Reading a Binder Interface, One Mutation at a Time

The target is the cytoskeleton assembly control protein from Rhodopirellula europaea, possibly just one domain of it. The binder is a small helical protein of 92 residues. Both sequences are given here, and every residue number refers to them.

Target: MTEKKVAKSVDVLDSTKTRTWIDNTGNWGTDGRLVEVRENEIQILKTNGRTCTVPMERLSEADRAYVDSIRAQVSELLFAMASVD
Starting design: SRRDMRRIRRLIRENKKSPPLRFHLQILRMATRNLLKNAKSMSKRRVAKVARNIIRWAEKQIRKARKNYPENYEDYQETLEADLERQRRLQQ

A model of the two together, with the target as the first chain:
């Protein structure tokens, strides 16, 4: 699983398209795109142009899985950038 | 690395003006921070090579985002309208 450099450099923008976010109670939701990932929270740029900050623990399982996949892609990218001969 | 660092700082500044690119800006900051933290234990040649990798990646992402931004905006508007309609139904 170590030789897929090209595909990873292409995926980041597509992974941050506008999506519907739902919290873990189902009572809060918004439409927006992921614009920042911190250790325990994310920032979403909503379709109305405003941002909101959401704790990871407040996200639905599906949204948390999405964010975790983005974290993994970022980690692989940072490693690839620093990997020189 | 002085010239490369000026170019990275310029890319960061330019991308602050484009909200859809905020995540790419975060990645650029993370990569730059890691490079600066590790630079004391690296040769100058190695530092320059990593900086060039970072710049190359960032420029590629900016070009890709410019091509895709208008399409994302249209999807954005449709999604907002559908969500508002769904919320109205749930309130009844």
């Amino acid at each position: 699983m170590t030789e897929k450099k090209v595909a990873k450099s292409v995926d980041v923008l597509d992974s941050t398209k506008t999506r519907t976010w739902i919290d873990n109670t189902g009572n809060w939701g918004t439409d927006g795109r992921l614009v920042e990932v911190r250790e325990n929270e994310i920032q979403i740029l909503k379709t109305n142009g405003r941002t909101c900050t959401v704790p990871m623990e407040r996200l639905s399982e599906a949204d948390r899985a999405y964010v975790d996949s983005i974290r993994a892609q970022v980690s692989e990218l940072l490693f690839a950038m620093a990997s020189v001969d | 690395s002085r010239r490369d660092m000026r170019r990275i700082r310029r890319l960061i500044r330019e991308n602050k003006k484009s909200p859809p690119l905020r995540f790419h800006l975060q990645i650029l900051r993370m990569a730059t921070r890691n490079l600066l933290k590790n630079a004391k234990s690296m040769s100058k040649r190695r530092v320059a090579k990593v900086a060039r990798n970072i710049i190359r990646w960032a420029e590629k992402q900016i070009r890709k985002a410019r091509k895709n931004y208008p399409e994302n905006y249209e999807d954005y508007q449709e999604t907002l309208e559908a969500d508002l309609e769904r919320q109205r139904r749930l309130q009844q």

In the starting model, two binder helices do most of the work. On helix 2, F23 reaches into a greasy patch formed by target V12, V35, V37, I70 and V74, and its backbone pairs with that of V35. Nearby, Q26 hydrogen-bonds to the backbone of target V37, while I27 and M30 cover V74, L77 and L78. On helix 3, V50, N53, I54 and W57 line up along target L77, M81, A82 and V84. Farther along the chain, L80 on helix 4 leans on target T47.

Structures and outcomes here are all computed from models of the interface, with no experiment behind them, so whether any of these designs really binds is unknown. Each round applies its mutations to the best design so far, called the baseline. Try to guess each answer before reading on.

1. Problem: On helix 3, A65 sits near target L13 with hardly any contact, and Q77, on a short strand, has no steady partner. The round makes A65D and Q77D. Is predicted binding better after this pair, or not? Solution: Better, yes, so both mutations join the baseline. D65 forms a salt bridge with target R33, a natural match of opposite charges. D77 still finds no steady partner. P19 and P20 now rest on target T51 and L45, though N53 and N68 each lose a packing contact. The pair was made together, so the gain can't be assigned to either mutation.

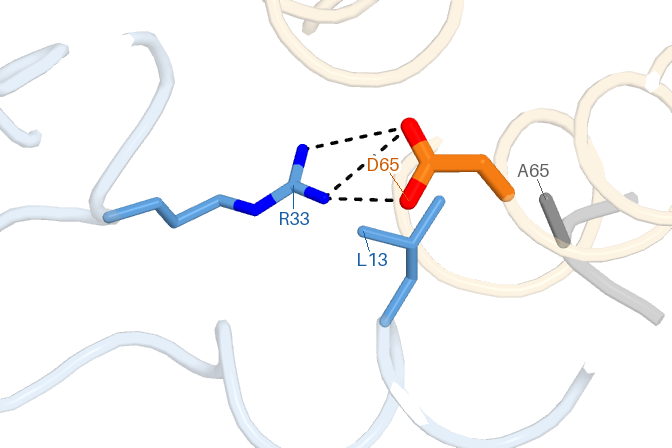
Close-up of A65D with target L13 and R33; the old side chain is gray, the new one orange and the target's residues blue. In every panel, a dashed line is a polar contact in that particular model; only those that persist from model to model count as bonds in the text.

2. Problem: F23 fills the greasy patch, touching target L13, T16, V35, V37, I70 and V74. R46, on helix 3, hydrogen-bonds to the backbone of target A82. Characterise the predicted binding outcome of F23L with R46K. Solution: Impaired binding, and the baseline stays. L23 keeps the backbone pairing with V35 but packs on that residue alone, while K46 swaps its hydrogen bond for packing on V84. A likely reason is that leucine is smaller than phenylalanine and covers less of the patch, though R46K may share the blame.

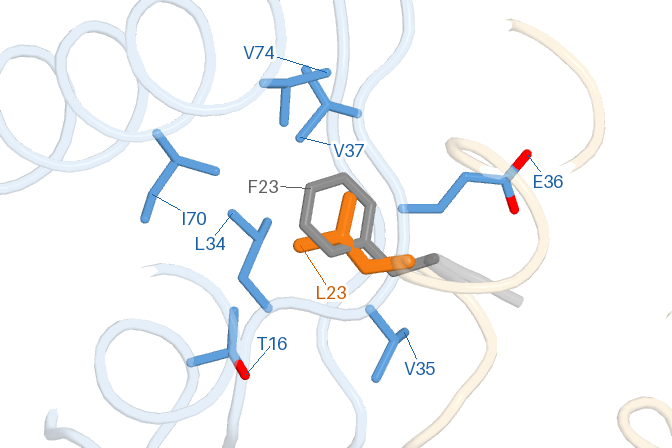
Close-up of F23L with target T16, L34, V35, E36, V37, I70 and V74.

3. Problem: A31, on helix 2, lies close to target L78 and M81 with little real contact. Q61, on helix 3, packs against L13. What's the predicted binding outcome of A31K with Q61E? Solution: A large reduction; the baseline is kept. The model no longer settles on a placement it can trust, so there are no new contacts to read. One plausible reason is that A31K brings a long, charged side chain towards greasy L78 and M81, but Q61E can't be cleared.

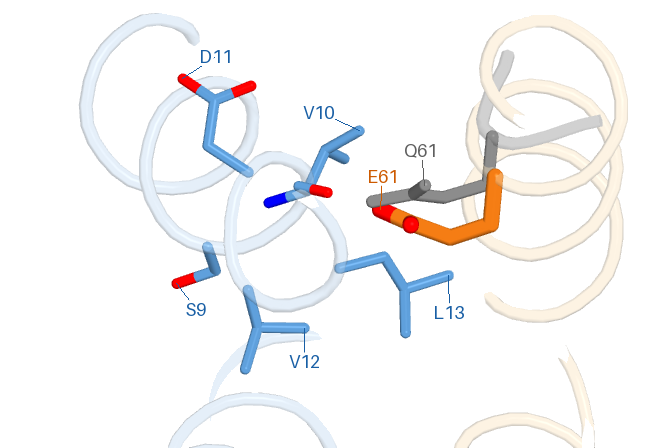
Close-up of Q61E with target S9, V10, D11, V12 and L13, the variant laid onto the earlier design's pose.

4. Problem: Two helix 3 residues hold the target's backbone through their side chains: R46 at A82 and N53 at M81, where N53 also packs on V84. Honestly, is R46L with N53S bad news for predicted binding? Solution: Yes, binding suffers badly, and neither mutation is kept. No reliable docked arrangement emerges. Leucine can't hydrogen-bond through its side chain, and serine is shorter than asparagine, so both anchors were probably weakened at once.

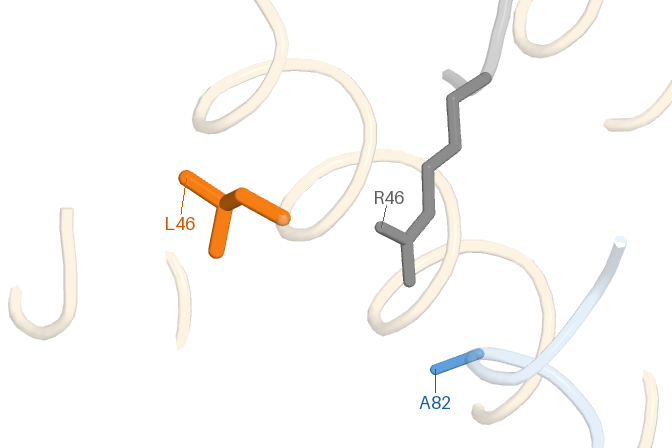
Close-up of R46L with target A82, the variant laid onto the earlier design's pose.

5. Problem: R22, on helix 2, hydrogen-bonds to target Q43, and its neighbour F23 fills the greasy patch. Is predicted binding better after R22K and F23W, or not? Solution: Not. It's worse, and the baseline stands. K22 keeps the bond to Q43 and adds a salt bridge with target E36. W23 still covers much of the patch and gains a hydrogen bond to S15, but loses L13. Around them, P19, H24 and M30 each give up a contact. Perhaps the bulkier tryptophan disturbs its neighbours; the new contacts alone would not suggest a loss.

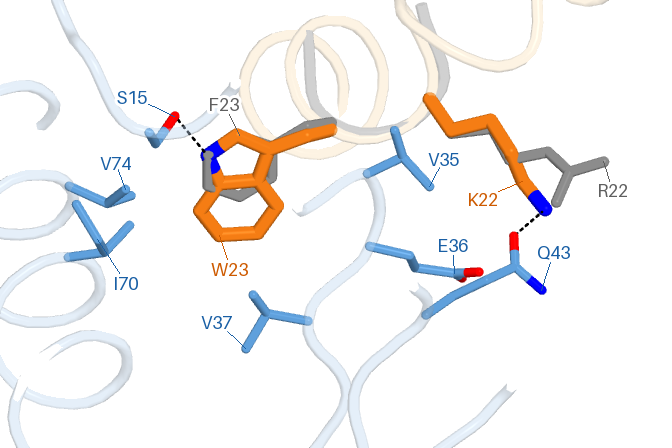
Close-up of F23W and R22K with target S15, V35, E36, V37, Q43, I70 and V74.

6. Problem: F23 is up again, now with I54, a helix 3 residue that packs on target M81. Characterise the predicted binding outcome of F23H with I54V. Solution: Severely impaired binding; the baseline is unchanged. The model loses its grip on where the binder sits. Histidine is aromatic but more polar than phenylalanine, which probably suits a greasy patch poorly. I54V trims a contact too, and its share is unknown.

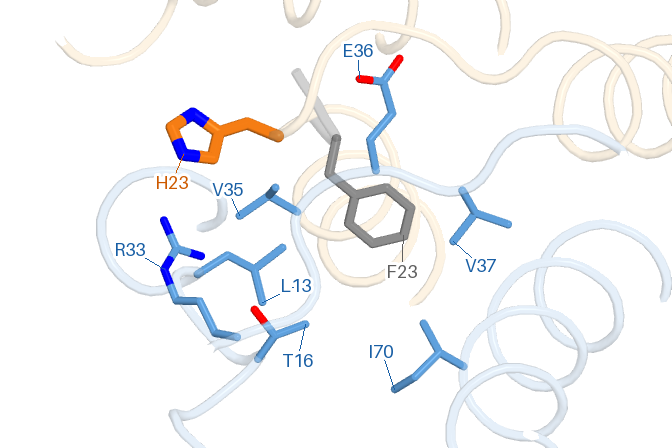
Close-up of F23H with target L13, T16, R33, V35, E36, V37 and I70.

7. Problem: F23 packs in the patch, and Q26, one turn along helix 2, hydrogen-bonds to the backbone of target V37. What's the predicted binding outcome of F23Q with Q26R? Solution: A steep reduction, so neither mutation is carried forward. Again no dependable pose appears. Glutamine puts a polar group where the target offers mostly greasy side chains, which likely hurts, while Q26R may also cost the bond to V37.

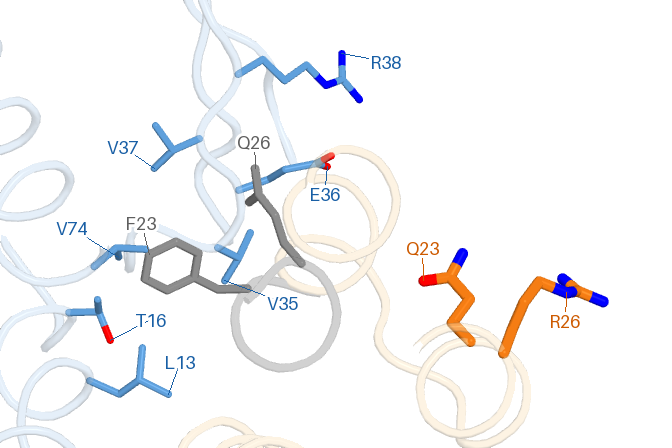
Close-up of F23Q and Q26R with target L13, T16, V35, E36, V37, R38 and V74, the variant laid onto the earlier design's pose.

8. Problem: Near the start of helix 2, P20 packs on target L45 and H24 packs on L13. Is the pair P20I and H24A bad news for predicted binding? Solution: Yes, very bad news, and the baseline holds. The computed complex loses any trustworthy arrangement. Alanine is much smaller than histidine, so contact with L13 probably shrinks, but P20I keeps a greasy residue, and the contacts don't explain so large a drop.

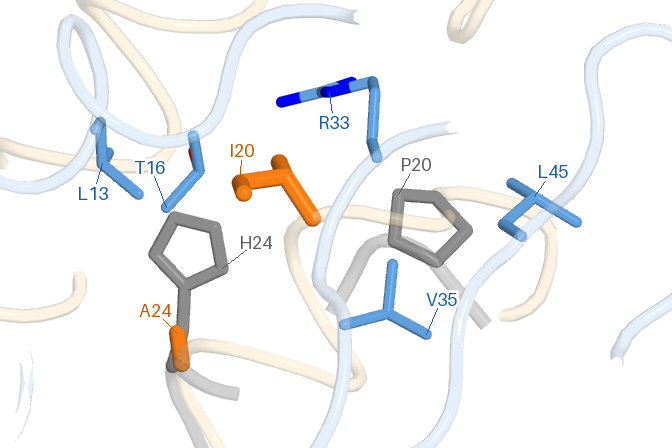
Close-up of P20I and H24A with target L13, T16, R33, V35 and L45.

9. Problem: H24 packs on target L13, and D65 holds its salt bridge with R33. This round makes H24P and returns position 65 to alanine with D65A. Is predicted binding better, or not? Solution: Better, yes, and both mutations enter the baseline, which still carries D77. P24 keeps the packing on L13, while A65 gives up the salt bridge. The binder also shifts on the target: Y76 now packs on R50 and pairs backbone to backbone with T51, and R22 packs on V35. P19, K49 and N53 each lose a contact. The new strand pairing may outweigh the lost salt bridge, but the two mutations can't be separated.

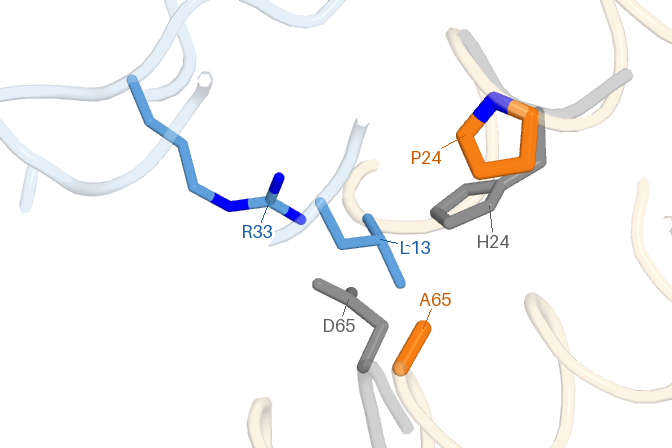
Close-up of H24P and D65A with target L13 and R33.

10. Problem: On helix 3, V50 packs on target A82 and V84, and N53 hydrogen-bonds to the backbone of M81. Characterise the predicted binding outcome of V50F with N53F. Solution: Drastically impaired binding; the baseline remains. No convincing pose survives. Phenylalanine is far larger than valine and can't replace asparagine's side-chain hydrogen bond, so crowding and a lost anchor are both plausible causes.

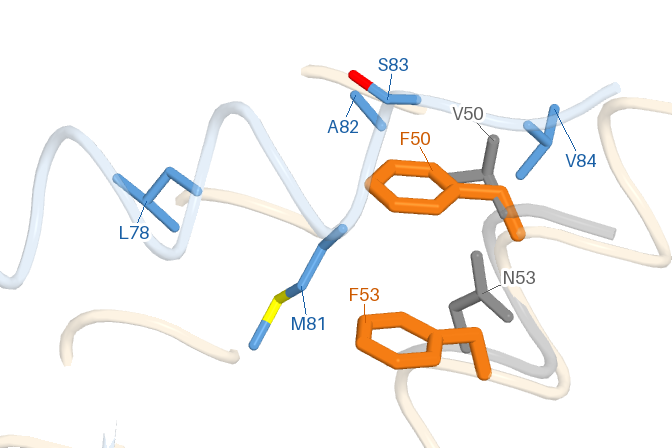
Close-up of N53F and V50F with target L78, M81, A82, S83 and V84, the variant laid onto the earlier design's pose.

11. Problem: The pair from round 2, F23L and R46K, returns on the new baseline. Here F23 touches target V12, T16, V35, V37, I70 and V74, and R46 packs on V84. What's the predicted binding outcome this time? Solution: No meaningful shift, so the baseline is left as it is. L23 packs only on V12 and V35 but keeps its backbone pairing, and K46 still packs on V84. E78 gains a salt bridge with target R50, which may help offset the thinner packing.

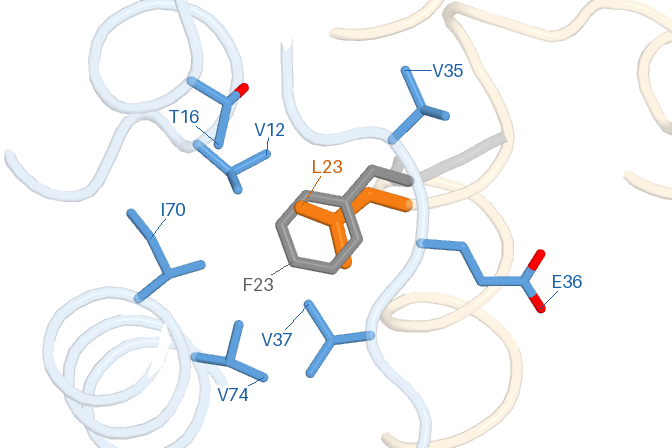
Close-up of F23L with target V12, T16, V35, E36, V37, I70 and V74.

12. Problem: R2, on helix 1, and V47, on helix 3, have no steady contact with the target. Is R2K with V47A bad news for predicted binding? Solution: Yes, binding suffers, and the baseline stays. Neither new residue touches the target steadily either, so the contacts don't explain the loss. An effect within the binder itself is possible, but nothing here shows it.

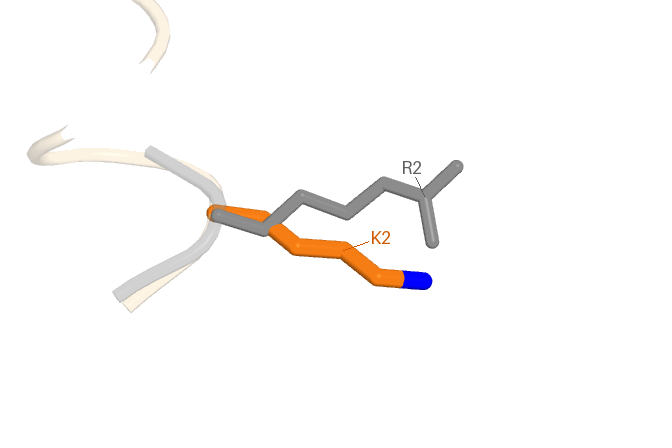
Close-up of R2K, with no target residue near enough to be drawn.

13. Problem: P20 packs on target L45, and F23 fills the greasy patch. Is predicted binding better after P20E and F23L, or not? Solution: Not. It's worse, and neither mutation is adopted. E20 makes only faint contact with target L13, R33 and L45, L23 packs on V12 and V35, and the binder shifts so that Y76 loses its hold on R50 and T51. Since F23L came through round 11 without a loss, P20E is the likelier culprit: a charged side chain is a poor match for greasy L45.

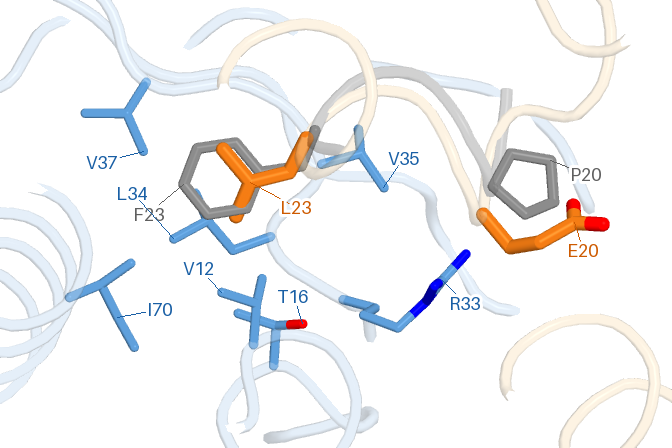
Close-up of F23L and P20E with target V12, T16, R33, L34, V35, V37 and I70.

14. Problem: F23L appears once more, now beside E85A on helix 4, where E85 has no steady target contact. Characterise the predicted binding outcome. Solution: Unchanged binding, and the baseline keeps F23 and E85. L23 again packs on target V12 and V35 with its backbone pairing intact, and A85 touches nothing steadily. Leucine is still greasy, which probably lets it pass here despite covering less.

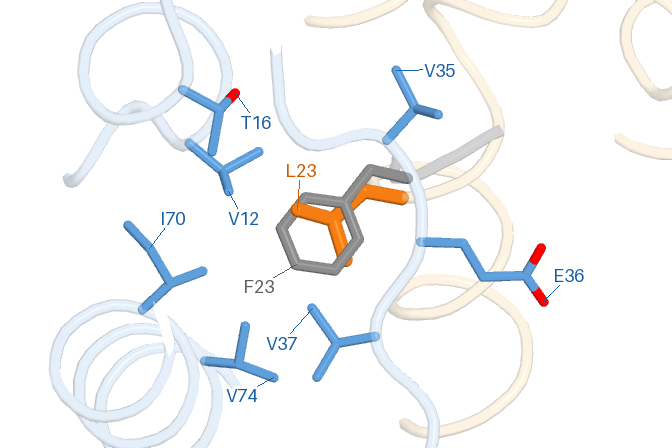
Close-up of F23L with target V12, T16, V35, E36, V37, I70 and V74.

15. Problem: V50 packs on target A82 and V84, and L84, on helix 4, packs on W28. What's the predicted binding outcome of V50I with L84H? Solution: No meaningful shift; the baseline stands. I50 keeps both of valine's contacts, as a similar greasy side chain might. H84 stays on W28 and adds packing and a backbone hydrogen bond at N27, with no visible benefit overall.

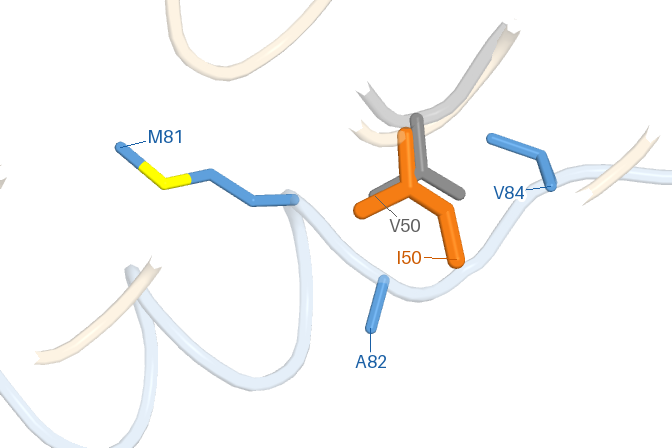
Close-up of V50I with target M81, A82 and V84.

16. Problem: Q26 hydrogen-bonds to the backbone of target V37, and Y73, in a loop, packs on L45 and G49. Is Q26F with Y73Q bad news for predicted binding? Solution: Yes, seriously bad news, and both mutations are dropped. F26 packs on target E36 and V37 but can't make glutamine's side-chain hydrogen bond, and Q73 scarcely meets G49. Losing the polar anchor, the aromatic packing or both may be the reason.

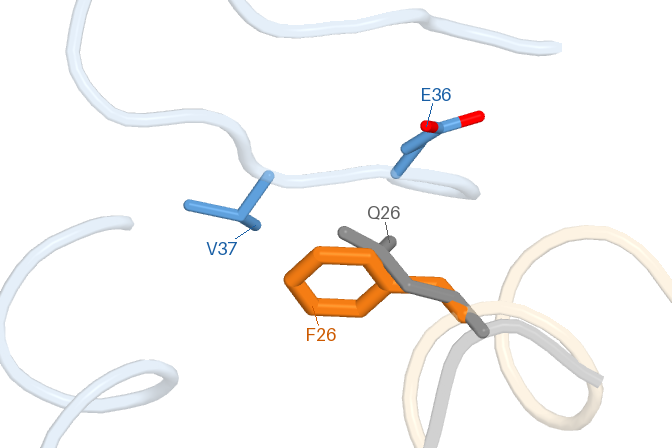
Close-up of Q26F with target E36 and V37.

The best design overall is the one from round 9. It differs from the start by just H24P and Q77D, and its predicted binding is far better.

Final design: SRRDMRRIRRLIRENKKSPPLRFPLQILRMATRNLLKNAKSMSKRRVAKVARNIIRWAEKQIRKARKNYPENYEDYDETLEADLERQRRLQQ

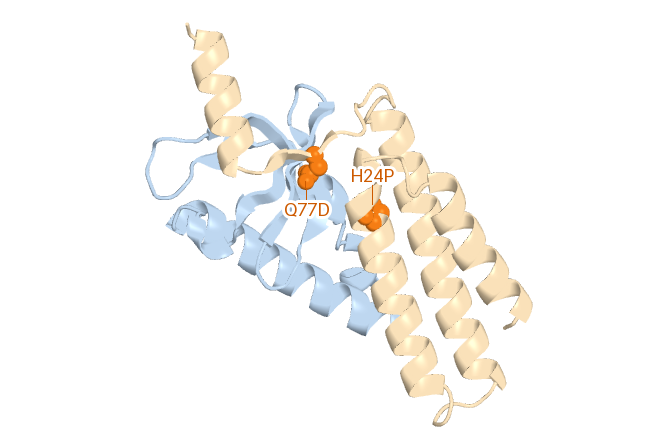
The whole final complex, with the target pale blue, the binder pale orange and the side chains that differ from the start shown as orange spheres.

What does this target want from a binder? The predictions favor a greasy side chain at position 23, against target V12, V35, V37, I70 and V74. Phenylalanine is never beaten there, and leucine holds level in the final background, though not in the earlier one. Histidine and glutamine appear only in pairs that fail badly, so polar choices look risky, and tryptophan's pair also loses ground.

At position 26, glutamine's bond to the backbone of V37 looks worth keeping, since both pairs that replace it fall far. Asparagine at 53 earns similar caution beside M81. Position 50 suits a mid-sized greasy residue, valine or isoleucine, against A82 and V84; phenylalanine was tried only alongside N53F. Near L45, keep proline at 20 and avoid a charge. At 24, proline packs well on L13, though its benefit was never isolated.

Finally, the modelled strand around Y76 to E78 pairs with target T51 and T53, and acidic residues at 74, 78, 81 and 83 meet target R50, K46 and R58. Those contacts look sensible but were not tested by mutation, so treat them as promising features to preserve, not as proven needs.